Mutating a minibinder against Cas2

The target was the CRISPR-associated endoribonuclease Cas2 from Pseudomonadota.

Target sequence: MSKICFIIAYDISNNKRLQRLQRTVSSHFFQLQYSIYYGTMTRQRMDAFIITMQQIIHPTDDDLRIYEVEPLEQAFVIGKHNDDIMMFSERGQLKL

Starting binder sequence: SKIRVKKGSVVIVQVDADVSDEEAERQALEKLKRFGLSEDFELDPDAPVQDSIDLDGEPVKVLIYIRKRQ

Predicted structure:
């Protein structure tokens, strides 16, 4: 029963669907930005969660992206908060 | 429905909110170059530049980069 790291990013064009999706995602994932979340789930749990999210979003008006990523390795602060880079990659693959 | 699932390394970049999408891309690429990431990462073609709000409540533009394929 292995957990996988996911990023969920969305762009929802209707306020009601936006509020529903945000409440649903935020109950399971850590918010990185207003519409971008990070967390871990098993494959089986994520498959069920995708179905739940599909029932909320509009099939052509909304955009939902899911990235299977390595665990969060680095967060950079360059200057103040607006310069952050968050990298989700295999440990040690990128030299900085 | 428009659900896209991708696997791999991801870099999320925040830039100034009060610029055009084109300037946002320029700023993001500059940040990637400073960290030596520009040769290995490209802007996700399925992820347009997005207007967002950071966790401090400040408006930002957000770009999502994915590792270039071999």
């Amino acid at each position: 029963m292995s957990k996988i790291c996911f990023i969920i990013a969305y762009d929802i064009s209707n306020n009601k669907r936006l509020q529903r999706l945000q409440r649903t995602v935020s109950s399971h994932f850590f918010q990185l930005q207003y519409s971008i979340y990070y967390g871990t789930m098993t494959r089986q749990r994520m498959d069920a969660f995708i179905i739940t999210m599909q029932q909320i979003i509009h099939p052509t008006d909304d955009d939902l992206r899911i990235y299977e990523v390595e665990p969060l390795e680095q967060a950079f602060v360059i200057g103040k908060h607006n310069d952050d880079i968050m990298m989700f990659s295999e440990r040690g693959q990128l030299k900085l | 429905s428009k659900i896209r699932v991708k696997k791999g390394s991801v870099v999320i970049v925040q830039v100034d909110a009060d610029v055009s999408d084109e300037e946002a891309e320029r700023q993001a690429l500059e940040k990637l170059k400073r960290f030596g990431l520009s040769e290995d990462f490209e802007l996700d073609p399925d992820a347009p530049v997005q207007d967002s709000i950071d966790l401090d409540g400040e408006p930002v533009k957000v770009l999502i980069y994915i590792r270039k394929r071999q």

Every structure and outcome below was computed, and none was confirmed by experiment.

The starting binder was altered by V15Y, which loosened its predicted grip on the target. The mutation put a bulky aromatic ring in place of a small branched side chain on the binder's second strand. Neither version could be placed reliably on Cas2, so no contact explained the loss, and the starting design was kept.

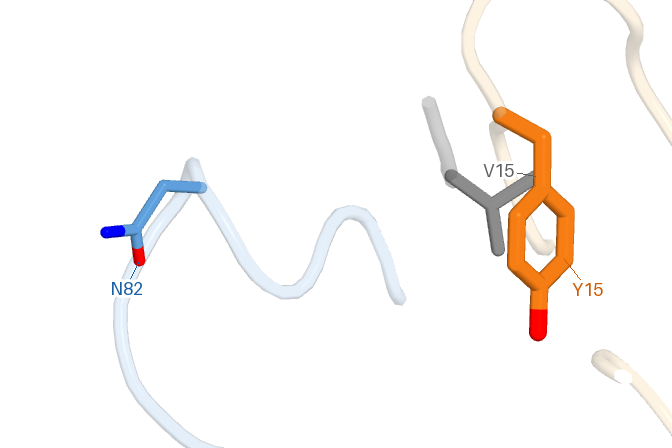
V15Y near target N82, with the old side chain gray, the new one orange and target residues blue. Each close-up shows one of several predicted models, with close polar atoms joined by dashes; the text follows the consensus of the predictions, so the two can differ.

Introduced into the starting design, Q14N/S52D produced a large gain in predicted binding, and both mutations were carried forward. The binder now took a defined position. On its second strand, N14 hydrogen-bonded to target Q33, paired backbones with target I78 and lay against target G79 and K80. On its fourth strand, D52 hydrogen-bonded to target Q33 and S35, including the S35 backbone. Short polar side chains plausibly suited this patch of amide and hydroxyl groups, though neither mutation could be credited alone.

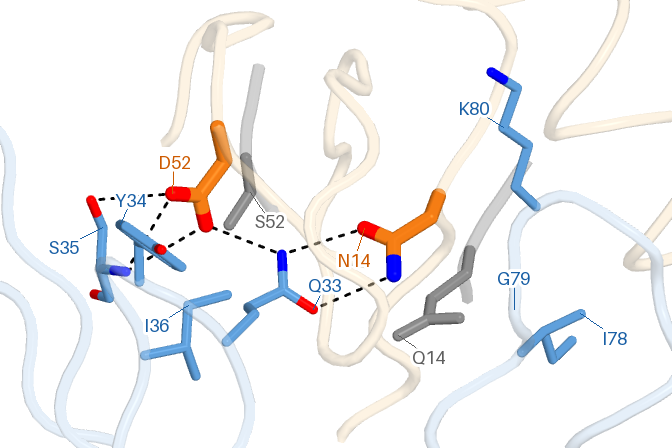
Q14N/S52D with target Q33, Y34, S35, I36, I78, G79 and K80.

Following I3N/S9L, the binder was predicted to bind much less tightly than the best design so far. On its first strand, I3 had nestled against target I50, Q54, I57 and L64, a largely hydrophobic patch. Its loop residue S9 had hydrogen-bonded to target E73 and the Q74 backbone. Neither replacement kept a stable contact, and binder K2 and R4 lost their backbone bonds to target L64. Either chemical mismatch could have been responsible, and both mutations were dropped.

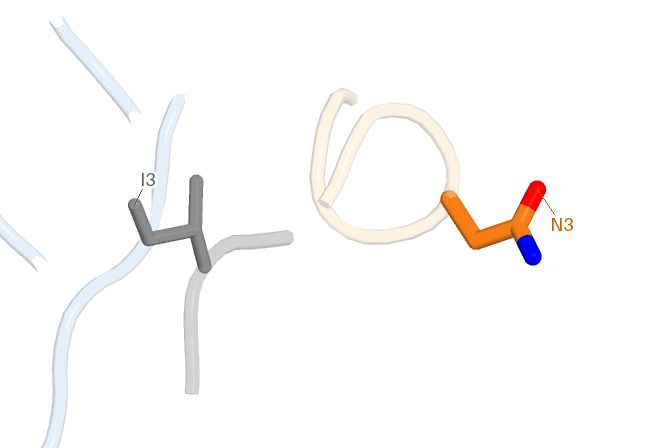
I3N, with the old binder overlaid on the new pose and no target residue near enough to draw.

Carrying Q50H, the binder was modelled to bind far worse than the best design so far. Its Q50, on the fourth strand, had hydrogen-bonded to target R65 and the backbone of target Y10. Histidine still touched target D11 but made neither bond, perhaps because its ring could not match the reach of glutamine's flexible amide. Binder K2 also lost its backbone bond to target L64. Glutamine stayed.

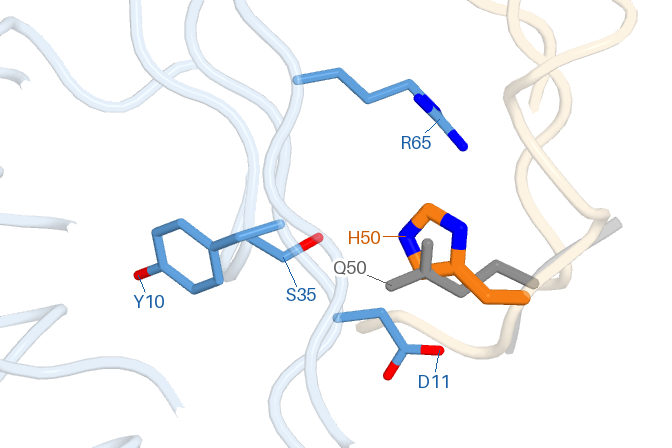
Q50H with target Y10, D11, S35 and R65.

Judged against the best design so far, V11A/K33R/I53K conferred improved predicted binding, and all three were kept. On the binder's second strand, V11 had touched target F76 and I78, whereas A11 touched target M87. Binder position 33, in the helix, made no lasting contact in either form, and position 53, on the fourth strand, kept its backbone bond and packing with target Y34. Binder I12 newly reached target I7, and binder K31 reached target I85. A rearrangement around the second strand may have helped, but no mutation was tested alone.

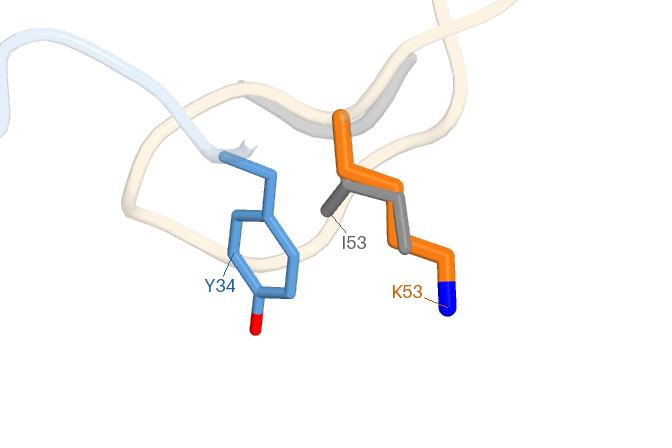
I53K beside target Y34.

The binder was next altered by P48K, which left its predicted grip about as it was. Neither proline nor lysine at this loop position engaged the target steadily. Contact between binder S9 and target S89 disappeared, as did the hydrogen bond from binder Q50 to target R65, without evident cost. The mutation was not adopted.

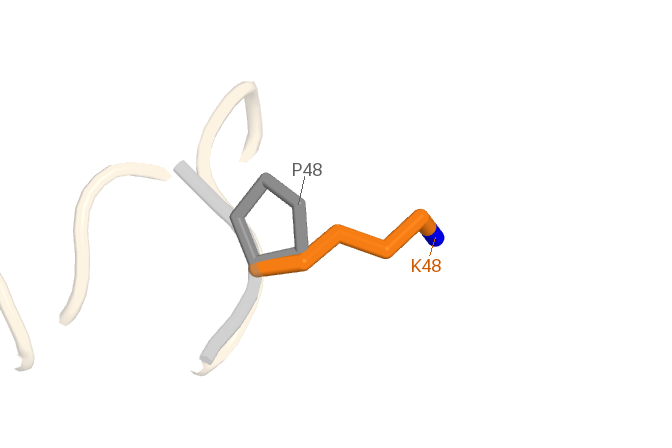
P48K, with no target residue near enough to draw.

Introduced into the best design so far, K6E/N14L produced a large loss in computed binding and was discarded. On the binder's first strand, E6 kept the backbone bond to target E68 but lost the one to target I66. Binder L14 paired backbones with target I78, whereas N14 had by now been paired with target D84. Leucine could rest against target Q33 but had no polar group to bond with it, and binder D52 lost its Q33 bond too. The broken polar network or the new negative charge near target E68 could have contributed.

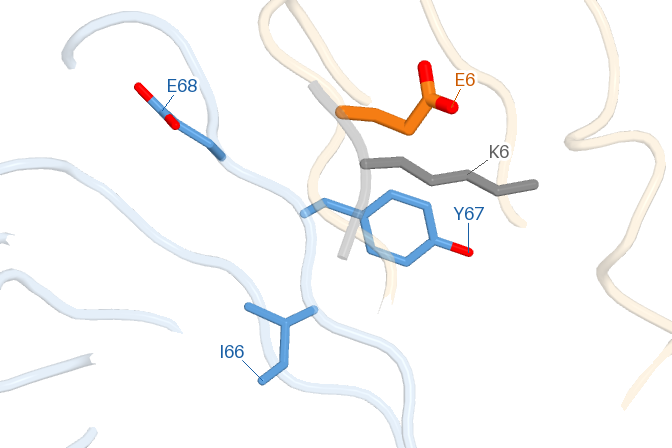
K6E with target I66, Y67 and E68.

Following V10I/N14M/D52S, the binder was expected to hold the target much less tightly, and the mutant was set aside. On the binder's second strand, I10 kept valine's contacts and added target I7 and F88. However, binder M14 lacked the hydrogen bond to target Q33, and binder S52 only grazed target Y34 and S35, making none of aspartate's bonds. Extra hydrophobic contact apparently could not offset these polar losses.

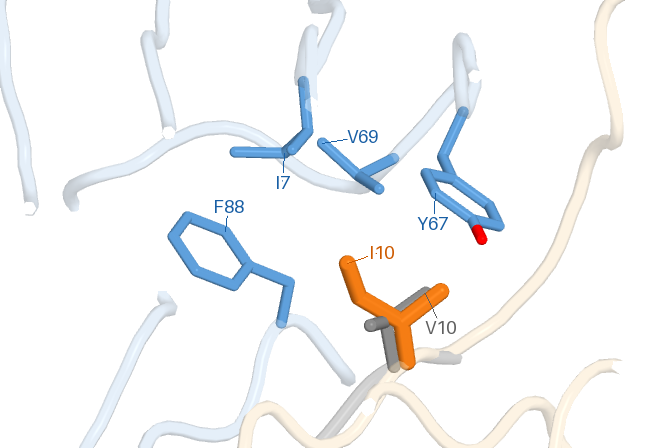
V10I with target I7, Y67, V69 and F88.

Carrying only N14M/D52S, the binder was again predicted to bind far worse than the best design so far. Without V10I it could not even be positioned reliably on the target, which suggested that isoleucine had not been the previous mutant's main problem. Binder N14 and D52 were retained, and their bonds around target Q33 and S35 seemed together to anchor the complex.

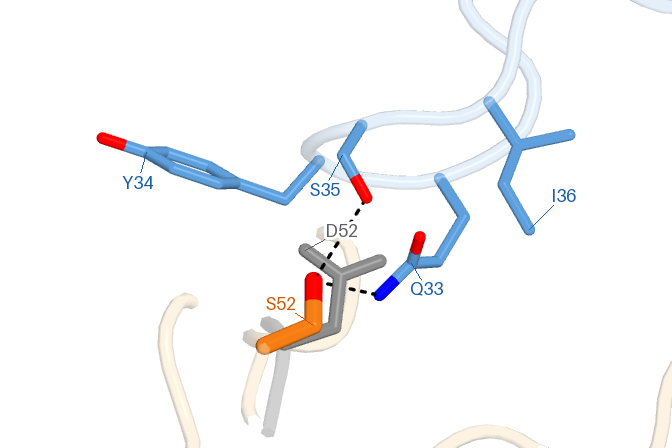
D52S with target Q33, Y34, S35 and I36.

Judged against the best design so far, L32V conferred no real change in predicted binding and was not kept. Leucine and valine at this binder helix position both merely brushed target I85, so shortening the side chain probably gave up little. Elsewhere, binder F35 and L37 gained contact with target G79 and I85, respectively, while binder I12 left target I7.

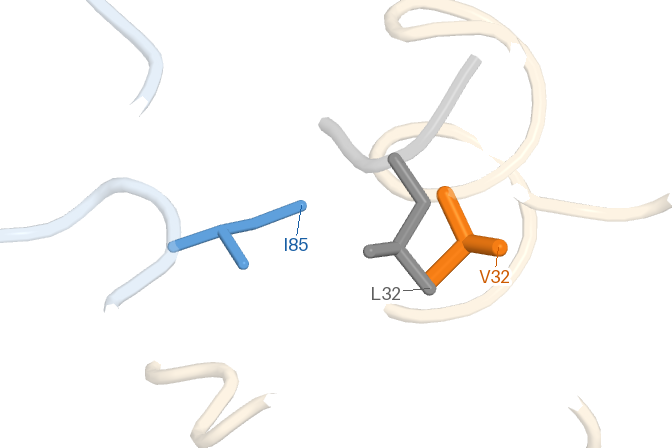
L32V beside target I85.

The binder was then altered by G8A, which greatly tightened its predicted grip and was carried forward. At the end of the first strand, alanine made the same backbone bond to target E68 as glycine had, but the whole binder shifted. Binder S1 and K2 engaged target P59, and binder V10 left target V69 and F88, now pairing backbones with target F76. Binder K7 came close to target R43, a meeting of like charges. Alanine restricts the backbone more than glycine and may have steadied the strand, but its own contacts did not explain the gain.

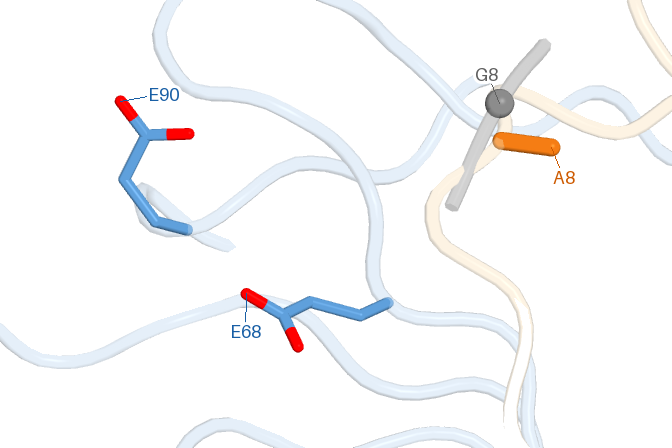
G8A with target E68 and E90.

Introduced into this new best design, R4M produced a large loss in predicted binding, so arginine stayed. Methionine preserved the first strand's backbone bonds to target L64 and I66 and even added contact with target R65 and Y67. Binder S9, however, lost its hold on target E73 and Q74. The contacts at the mutated position did not account for the result, a reminder that more local packing need not improve a whole interface.

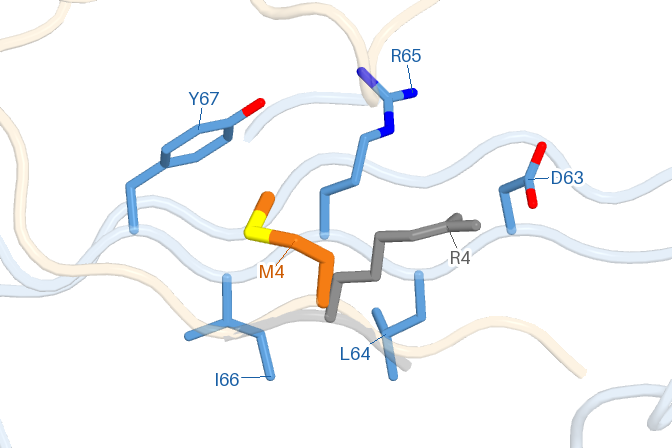
R4M with target D63, L64, R65, I66 and Y67.

Following K31A, the binder was modelled to bind less tightly than the best design so far. From the binder's helix, K31 had lain along target I78 and hydrogen-bonded to the backbones of target G79 and K80. Lysine likely suited the site by combining a long hydrocarbon stem with an amino group that donates hydrogen bonds. Alanine only skimmed target D83 and I85, and was rejected.

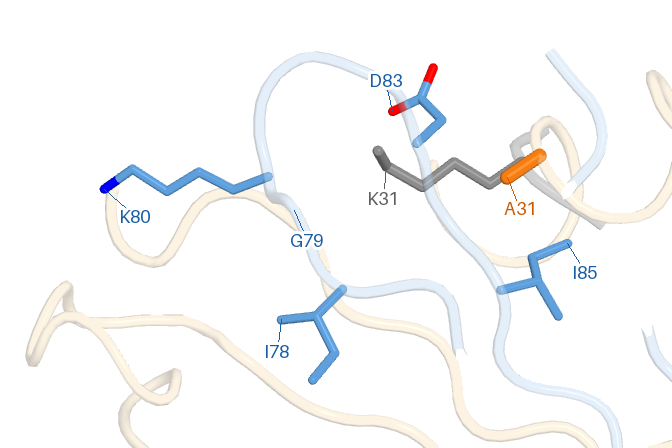
K31A with target I78, G79, K80, D83 and I85.

Carrying A8Y/E58H, the binder was computed to bind far worse than the best design so far, and neither mutation was kept. Binder Y8 added a backbone bond to target E70, but at the other end of that strand binder K2 and R4 lost bonds to target P59 and L64, respectively. On the fifth strand, binder E58 had formed a salt bridge with target K80 and a hydrogen bond with target H81, and histidine maintained neither. The damage could have come from either site.

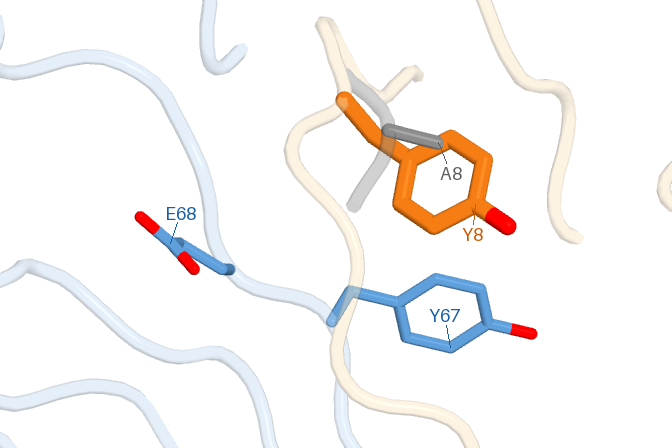
A8Y with target Y67 and E68.

Judged against the best design so far, L37A conferred diminished predicted binding and was dropped. In a binder loop, L37 had rested against the ring of target F76. Alanine made only glancing contact with target M87, and the binder shifted, its K2 losing backbone bonds to target P59 and L64. A larger hydrophobic side chain was probably needed to reach the ring.

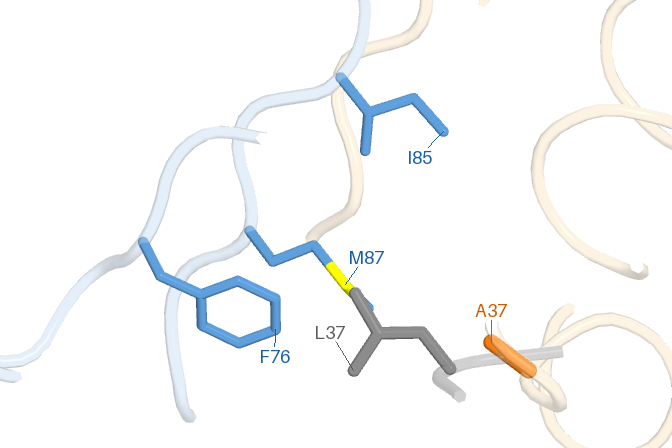
L37A with target F76, I85 and M87.

The binder was altered by E58K, and its predicted grip loosened. This charge reversal removed the salt bridge to target K80 and the hydrogen bond to target H81, leaving the new lysine without a stable partner. The binder also shifted, and its S9 traded target E73 for S89. Since histidine had lost the same contacts, the site appeared to prefer an acidic side chain, and glutamate stayed.

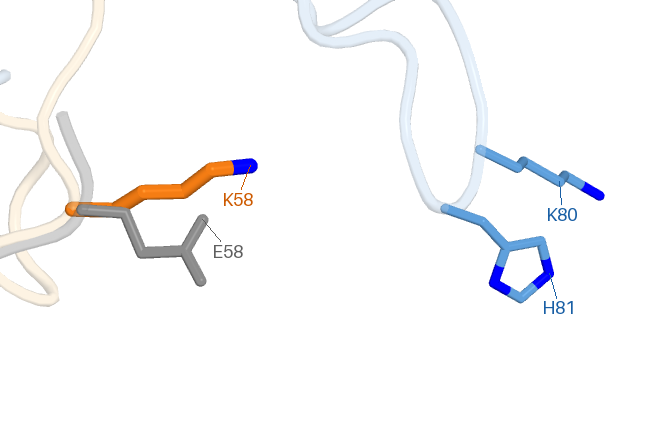
E58K with target K80 and H81.

Introduced into the best design so far, I3E/D16S produced a large loss in predicted binding and was rejected. Binder E3 abandoned the patch formed by target I50, Q54, I57 and L64. The binder moved, and its first residues lost their contacts with target P59 and L64. In a binder loop, S16 gave up only aspartate's faint contact with target K80. Position 3 seemed the likelier cause, since asparagine had also left that hydrophobic patch, but neither replacement was tested alone.

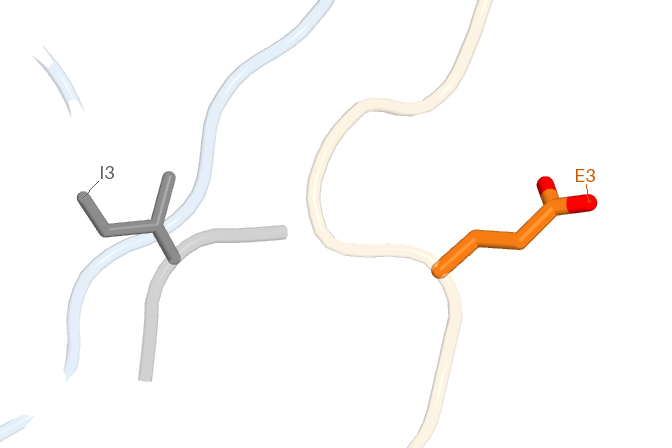
I3E, with the old binder overlaid on the new pose and no target residue near enough to draw.

The best design overall carried G8A/V11A/Q14N/K33R/S52D/I53K. It was predicted to bind far better than the start, with a confidently modelled interface.

Final binder sequence: SKIRVKKASVAIVNVDADVSDEEAERQALEKLRRFGLSEDFELDPDAPVQDDKDLDGEPVKVLIYIRKRQ

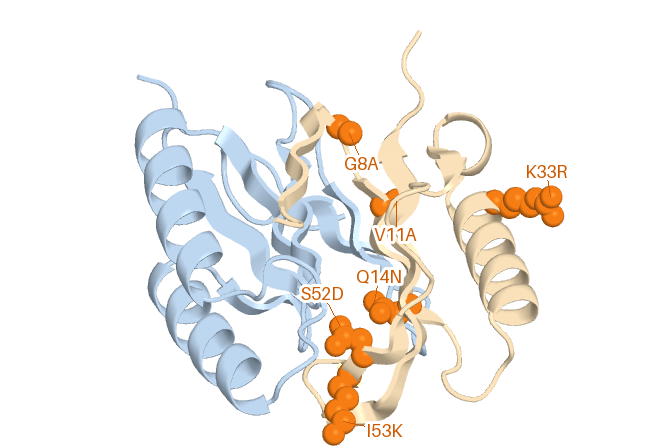
The final complex, with the target pale blue, the binder pale orange and side chains that differ from the start as orange spheres.

The predictions favored a binder that paired its strands with the target's: the first with target L64, I66 and E68, the second with target F76 and I78, and the fourth with target Y34. Along the binder's first strand, they favored hydrophobic isoleucine at position 3, facing target I50, I57 and L64, arginine over methionine at position 4, and alanine over glycine at position 8. At binder position 37, they favored a hydrophobic side chain long enough to reach target F76.

Among the binder's polar residues, the predictions favored N14 and D52 together at target Q33 and S35, the flexible amide of Q50 at target Y10 and R65, the long hydrogen-bond donor K31 at the backbone of target G79 and K80, and acidic E58 at target K80 and H81. Binder positions 32 and 48, which made little or no contact, tolerated the substitutions tried.

The changes to avoid, by these predictions, were trimming binder K31 or L37 to alanine, putting histidine at position 50 and reversing the charge at position 58. On the less direct evidence of combined mutations, the predictions also disfavored polar or charged side chains at binder position 3, hydrophobic ones at position 14 and the loss of aspartate at position 52.